The target is a HEPN domain-containing protein from a Candidatus Bathyarchaeota archaeon.

Target sequence: MSEAKPSGDDYLFEIAVFLATSALNCMDEPHLYGPFRLLDALSKIVDLPKYAPCLKEDPFLQRIKAIVDEKKFLIMYNVEEFRRAIDEVVKMLAKELKRRYLETSDKEK

Starting antibody Fv, numbered sequentially along each chain: VH: QVQLQQSGPGLVKPSGTLSLTCAVSGASSYGNQIRSWVRQSPGRGLEWIGGILDSDNIAYSPSLKSRVTMSVDQPKNQFSLHLTSVTAADTAVYYCARRRKYGTYWGQGTLVTVSS VL: DIQLTQSPSSLSVSVGDRVTITCRASQAIYKDLAWYQQKPGKAPKLLLYAADKLASGVPSRFSGSGSGTDFTLTISSLQPEDFATYYCQHDLLALFFGGGTKVEIK

All structures and effects described here come from computational prediction, not from measurement.

Step 1 substitutes L to S at position 53 of VH, in CDR-H2. The resulting complex is predicted to bind less tightly than the starting design, which remains the incumbent. VH L53 rests against target F36, and a small, polar serine would offer that ring little nonpolar surface. The variant cannot be placed on the target with confidence, however, so this explanation is tentative.

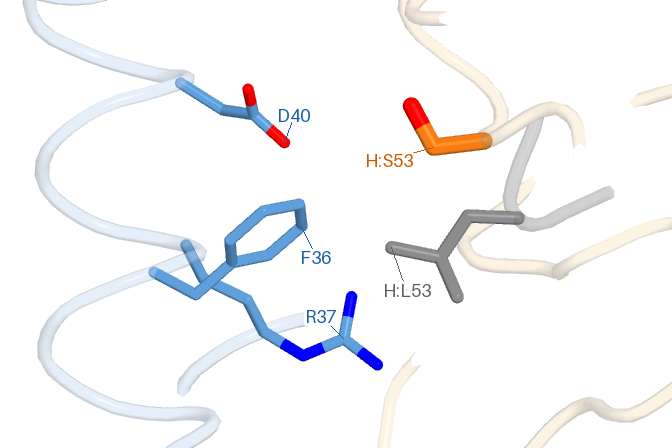
L to S at VH position 53 near target F36, R37 and D40, with the old side chain in gray, the new one in orange and target residues in blue. Throughout, dashed lines are the polar contacts of just the one model drawn; a bond that most other predictions lack is treated as absent in the text.

Step 2 substitutes Q to Y at position 33 of VH, in CDR-H1. Its predicted binding is stronger than the incumbent's, and it is carried forward. The glutamine has no consistent contact with the target, whereas the tyrosine lies against target N25 and hydrogen bonds to it. Neighboring VH N32 gains hydrogen bonds to target T21 and R37. Better engagement of this helical surface apparently outweighs the losses, which include the salt bridge from VH K101 to target D28 and the hydrogen bond from VH R99 to target Y33.

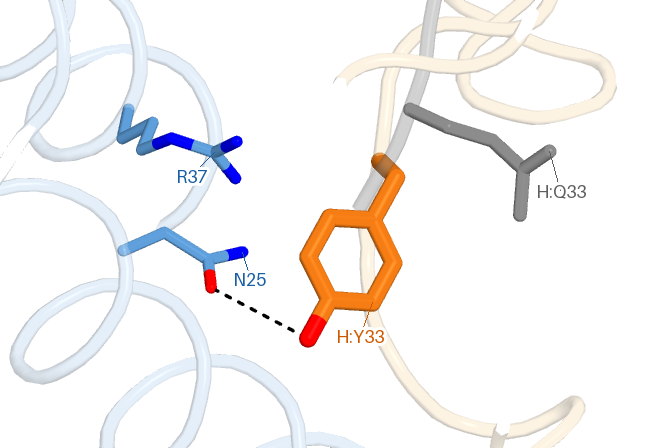
Q to Y at VH position 33, with target N25 and R37.

Step 3 combines G to L at position 31, I to L at position 34 and A to V at position 59 of VH with Y to W at position 30 of VL. The predicted outlook for binding is positive, and all four substitutions enter the incumbent. In CDR-H1, VH L31 covers target T21 and L24 where glycine only grazed T21, while VH L34 largely gives up the isoleucine's contact with target Y33. In CDR-H2, VH V59 reaches target F73 as well as M76. In CDR-L1, VL W30 spreads beyond target H31 to L32 and V79.

Elsewhere, VH D56 gains a salt bridge with target K44, while the hydrogen bonds from VH N32 to target T21 and from VH Y33 to target N25 disappear. Broader hydrophobic coverage plausibly explains the improvement, but no single substitution can be credited.

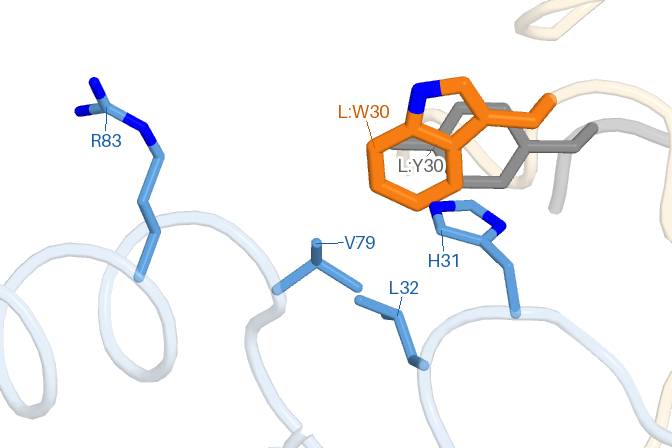
Y to W at VL position 30, with target H31, L32, V79 and R83.

Step 4 substitutes D to Q at position 54 of VH, in CDR-H2. This binder is expected to bind the target far less avidly than the incumbent and is discarded. VH D54 sits close to the like charge of target D40, and glutamine removes that pairing while making contact with target F18. These contacts do not explain the loss. The short aspartate may support the loop's shape or suit the nearby positive charge of target R37.

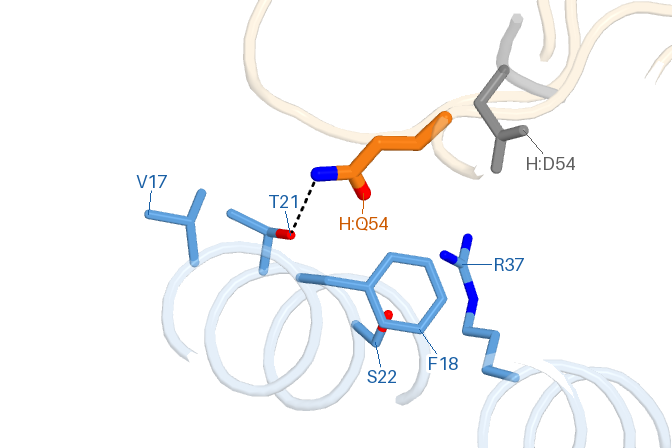
D to Q at VH position 54, with target F18, T21 and R37 among the residues drawn.

Step 5 substitutes D to I at position 91 of VL, in CDR-L3. The modelled complex is less tightly bound than the incumbent's, so the aspartate stays. VL D91 hydrogen bonds to target Y33. The isoleucine side chain cannot do so and only brushes target P30 and Y33, which suggests that a useful polar bond is traded for very little nonpolar contact.

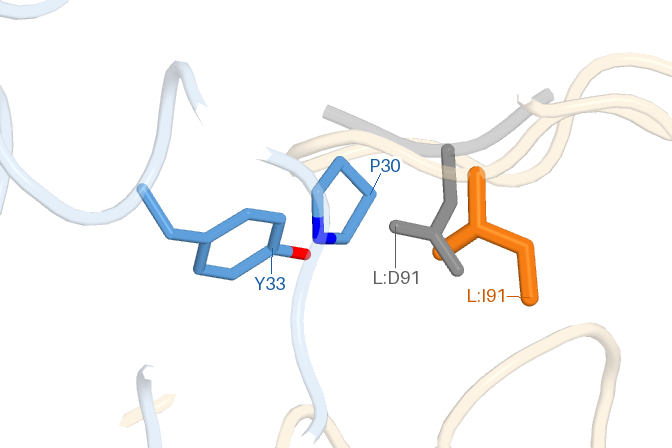
D to I at VL position 91, with target P30 and Y33.

Step 6 substitutes R to E at position 99 of VH, in CDR-H3. Binding of this variant is computed to be on par with that of the incumbent, which is retained. The arginine lies against target P30, while the glutamate makes only glancing contact with target D28. New contacts from VH Y33 to target E29 and from VL D91 to target Y33 may compensate. Although target D28 and E29 are both acidic, a positive charge here appears dispensable.

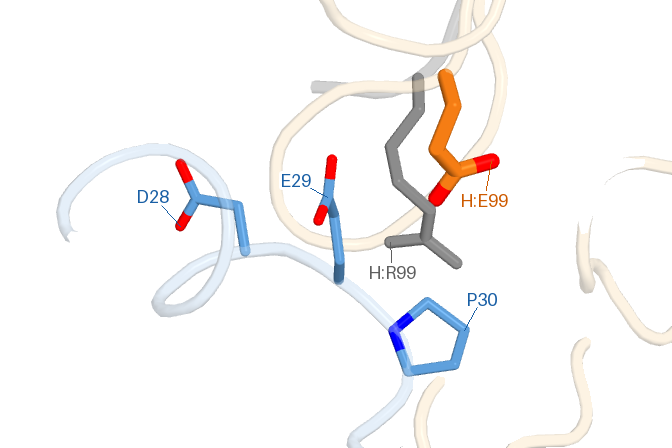
R to E at VH position 99, with target D28, E29 and P30.

Step 7 substitutes R to K at position 99 of VH. The predicted outlook for binding is negative, and the arginine is kept. Lysine preserves both the charge and the contact with target P30, and VH K101 gains a backbone hydrogen bond with target D28. The contacts leave the decline unexplained. Since glutamate is tolerated and lysine is not, charge seems a poor guide to this position.

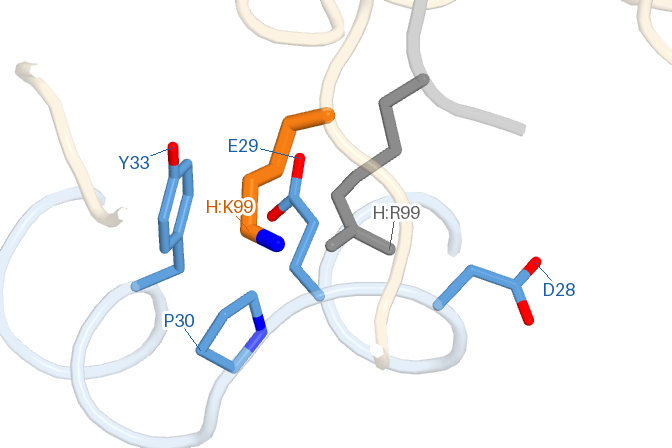
R to K at VH position 99, with target D28, E29, P30 and Y33.

Step 8 substitutes N to D at position 32 of VH, in CDR-H1. The binder should, by prediction, hold the target less avidly than the incumbent, and it is set aside. VH N32 takes part in backbone hydrogen bonds with target N25 and R37, whereas the aspartate scarcely meets either residue. No salt bridge forms with target R37. The added charge may shift the loop enough to break those bonds, even though the side chain is nearly the same size.

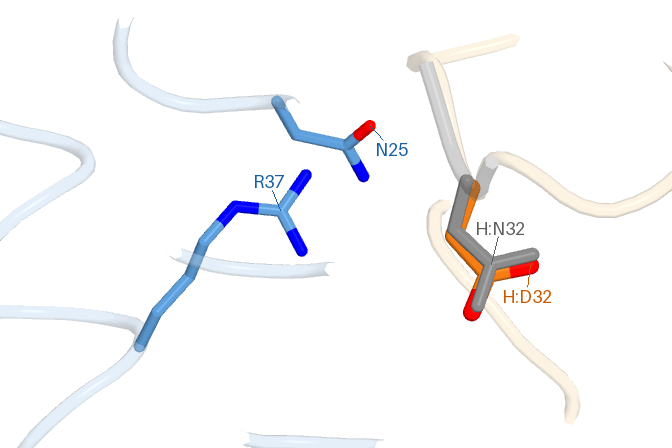
N to D at VH position 32, with target N25 and R37.

Step 9 substitutes D to W at position 54 of VH. The complex with this variant is predicted to be far less tightly bound, and the incumbent stands. In place of the aspartate's like-charge pairing, tryptophan hydrogen bonds to target D40 and contacts target F18, Y33, F36 and R37. Meanwhile VH L31 loses target T21 and L24, and VH N32 loses its bond to target N25. The bulky ring may displace CDR-H1, but glutamine fares badly without those losses, so the shared cause may be removal of the aspartate itself.

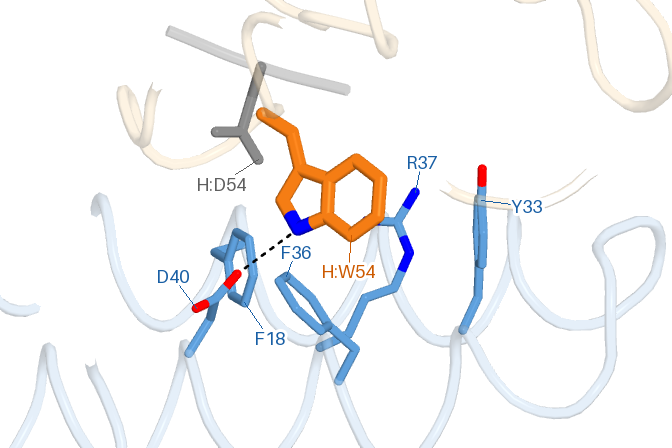
D to W at VH position 54, with target F18, Y33, F36, R37 and D40.

Step 10 substitutes F to K at position 96 of VL, in CDR-L3. Its modelled binding is comparable to the incumbent's, and it is not adopted. The phenylalanine leans on target M76, which the lysine hardly reaches. That contact probably contributes little, perhaps because VH V59 and VL L93 also cover the methionine.

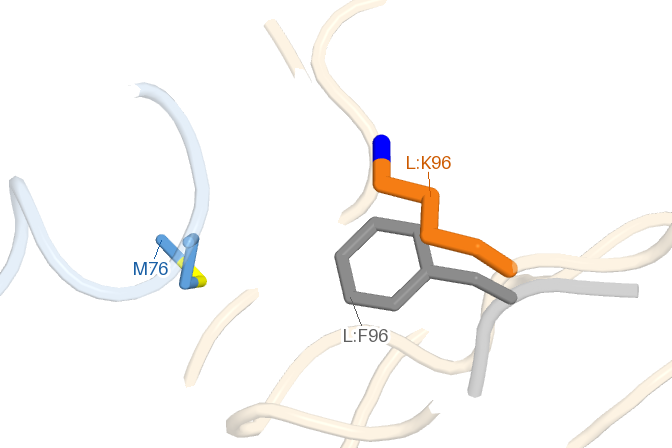
F to K at VL position 96, with target M76.

Step 11 substitutes A to L at position 94 of VL, in CDR-L3. The predicted outlook for binding is strongly negative, so the alanine remains. Leucine turns a marginal contact with target M76 into a full one, but VL L92 loses target Y33 and I75, and VL W30 loses target H31. The larger side chain likely acts as a wedge, lifting more valuable parts of VL away from the target.

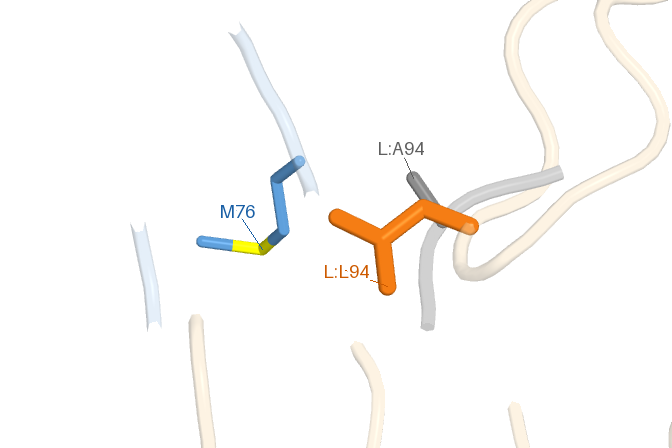
A to L at VL position 94, with target M76.

Step 12 substitutes L to M at position 31 of VH. This binder is expected to bind about as avidly as the incumbent, which keeps its leucine. Methionine maintains the contacts with target T21 and L24 and extends to N25, while VH N32 loses its backbone hydrogen bond to that same asparagine. The gain and loss may cancel, and either nonpolar side chain appears to suit the patch.

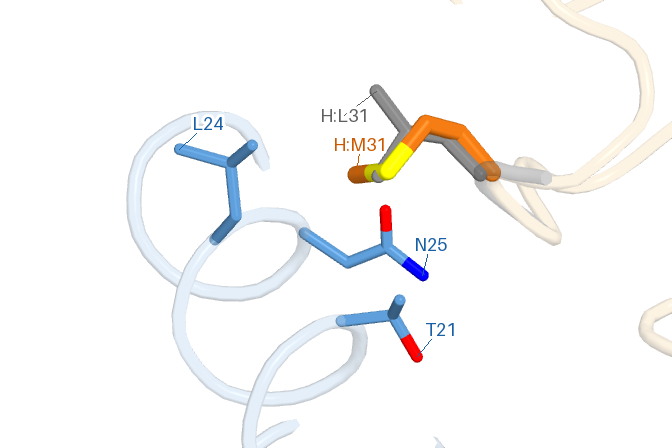
L to M at VH position 31, with target T21, L24 and N25.

Step 13 combines L to S at position 31, L to F at position 53 and D to Y at position 54 of VH with L to I at position 92 of VL. The computed complex is far less tightly bound than the incumbent's, and the set is discarded. VH S31 gives up target T21 and L24. VH F53 contacts target F73 and M76 instead of Y33, F36 and R37, while VH Y54 leaves the pairing with target D40 and settles against F18, F36 and R37. VL I92 keeps target Y33 and I75 but not L32.

VH D56 also loses its salt bridge with target K44, suggesting that CDR-H2 is repositioned. The result agrees with the other replacements of VH D54, but the blame cannot be assigned to one substitution.

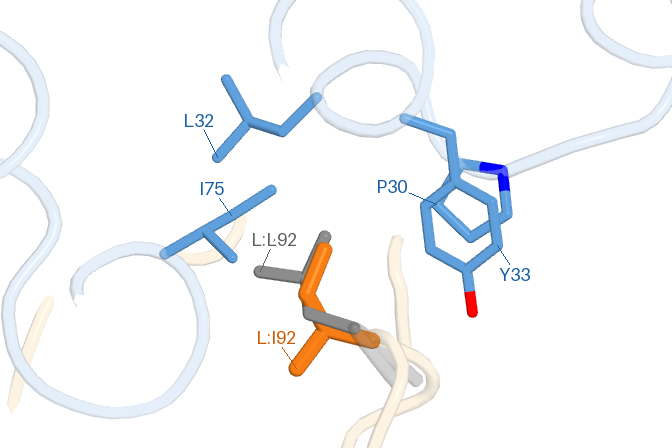
L to I at VL position 92, with target P30, L32, Y33 and I75.

Step 14 substitutes L to I at position 92 of VL, in CDR-L3, on its own. Predicted binding is stronger than the incumbent's, and the substitution is carried forward. Both isomers contact target L32, Y33 and I75, so any advantage presumably lies in how the beta-branched isoleucine fits this hydrophobic patch or steadies the loop. VH Y33 gains contact with target E29, and VL Q27 gains contact with target V79 while losing a hydrogen bond to the backbone of target Y77. The combination in step 13 evidently masked a favorable change.

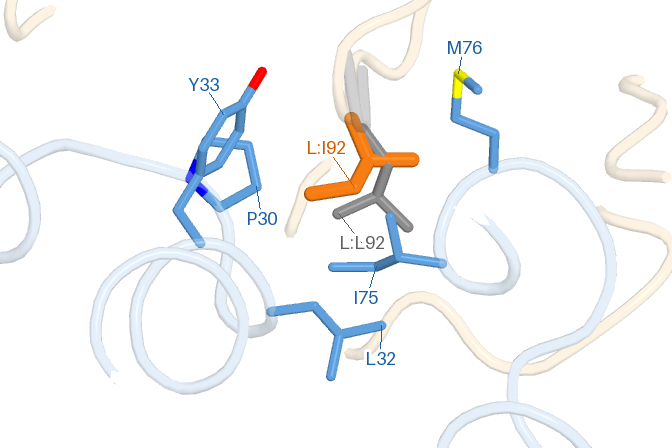
L to I at VL position 92, with target P30, L32, Y33, I75 and M76.

Step 15 substitutes H to V at position 90 of VL, in CDR-L3. The predicted outlook for binding is negative, and the histidine is retained. Neither side chain makes a lasting contact with the target. With valine, however, VL I92 loses target L32, and the contacts gained by VH Y33 and VL Q27 in step 14 disappear. The histidine probably acts indirectly, by holding CDR-L3 in shape.

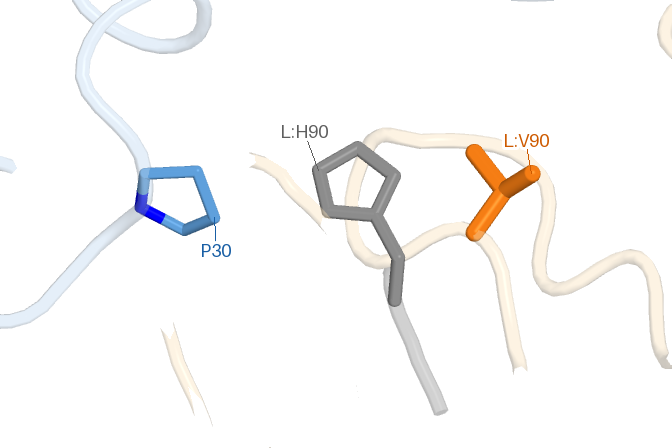
H to V at VL position 90, with target P30.

Step 16 substitutes I to F at position 92 of VL. The binder is expected to bind far less avidly than the incumbent and is not kept. Phenylalanine retains target L32, Y33 and I75, adding contact with P30 and a backbone hydrogen bond to Y33. Yet VH R99 and VL Q27 lose their hydrogen bonds to the backbone of target D28 and V79, respectively, and VH Y33 loses target E29. A site that accepts leucine and prefers isoleucine may accommodate a ring only by shifting both antibody chains.

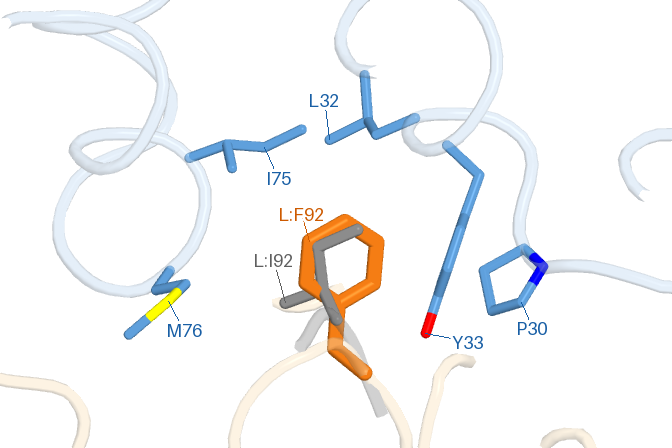
I to F at VL position 92, with target P30, L32, Y33, I75 and M76.

The best design overall is the incumbent from step 14. In VH it carries G to L at position 31, Q to Y at position 33, I to L at position 34 and A to V at position 59. In VL it carries Y to W at position 30 and L to I at position 92. It is predicted to bind far better than the starting design, with moderate confidence in the modelled interface.

Final sequence: VH: QVQLQQSGPGLVKPSGTLSLTCAVSGASSYLNYLRSWVRQSPGRGLEWIGGILDSDNIVYSPSLKSRVTMSVDQPKNQFSLHLTSVTAADTAVYYCARRRKYGTYWGQGTLVTVSS VL: DIQLTQSPSSLSVSVGDRVTITCRASQAIWKDLAWYQQKPGKAPKLLLYAADKLASGVPSRFSGSGSGTDFTLTISSLQPEDFATYYCQHDILALFFGGGTKVEIK

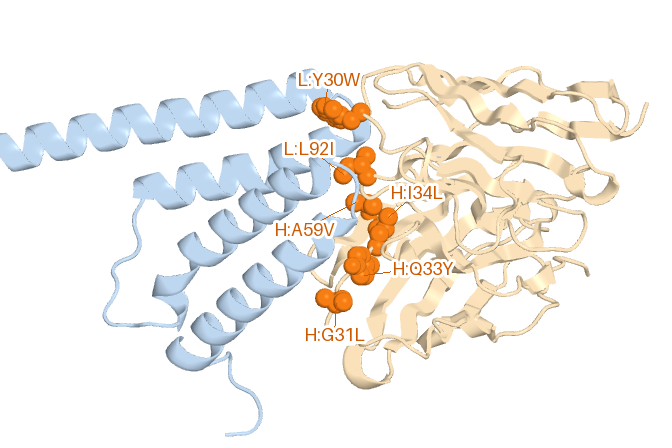
The whole final complex, with the target in pale blue, the binder in pale orange and side chains that differ from the start as orange spheres.

For this target, the predictions favor well-fitted nonpolar side chains across its helical surface. Target L32, Y33 and I75 are best served by isoleucine at VL 92, with VL L93 covering target F36, F73 and M76. Leucine suits VH 53 against target F36, tyrosine suits VH 33 against target N25, and leucine or methionine suits VH 31 against target T21 and L24. VL W30 and VH V59 extend the hydrophobic coverage, although their benefit is seen only in combination.

The predictions also favor keeping VH N32 and VL D91 for their hydrogen bonds, VL H90 for its likely support of CDR-L3, and VH D54 despite its proximity to target D40. The retained VH D56 and N57 supply polar partners for target K44, D40 and K72. VL 96 tolerates lysine, and VH 99 accepts arginine or glutamate but fares worse with lysine. The changes most disfavored are replacement of VH D54 and added bulk at VL 92 or 94, where new local contacts accompany much weaker predicted binding.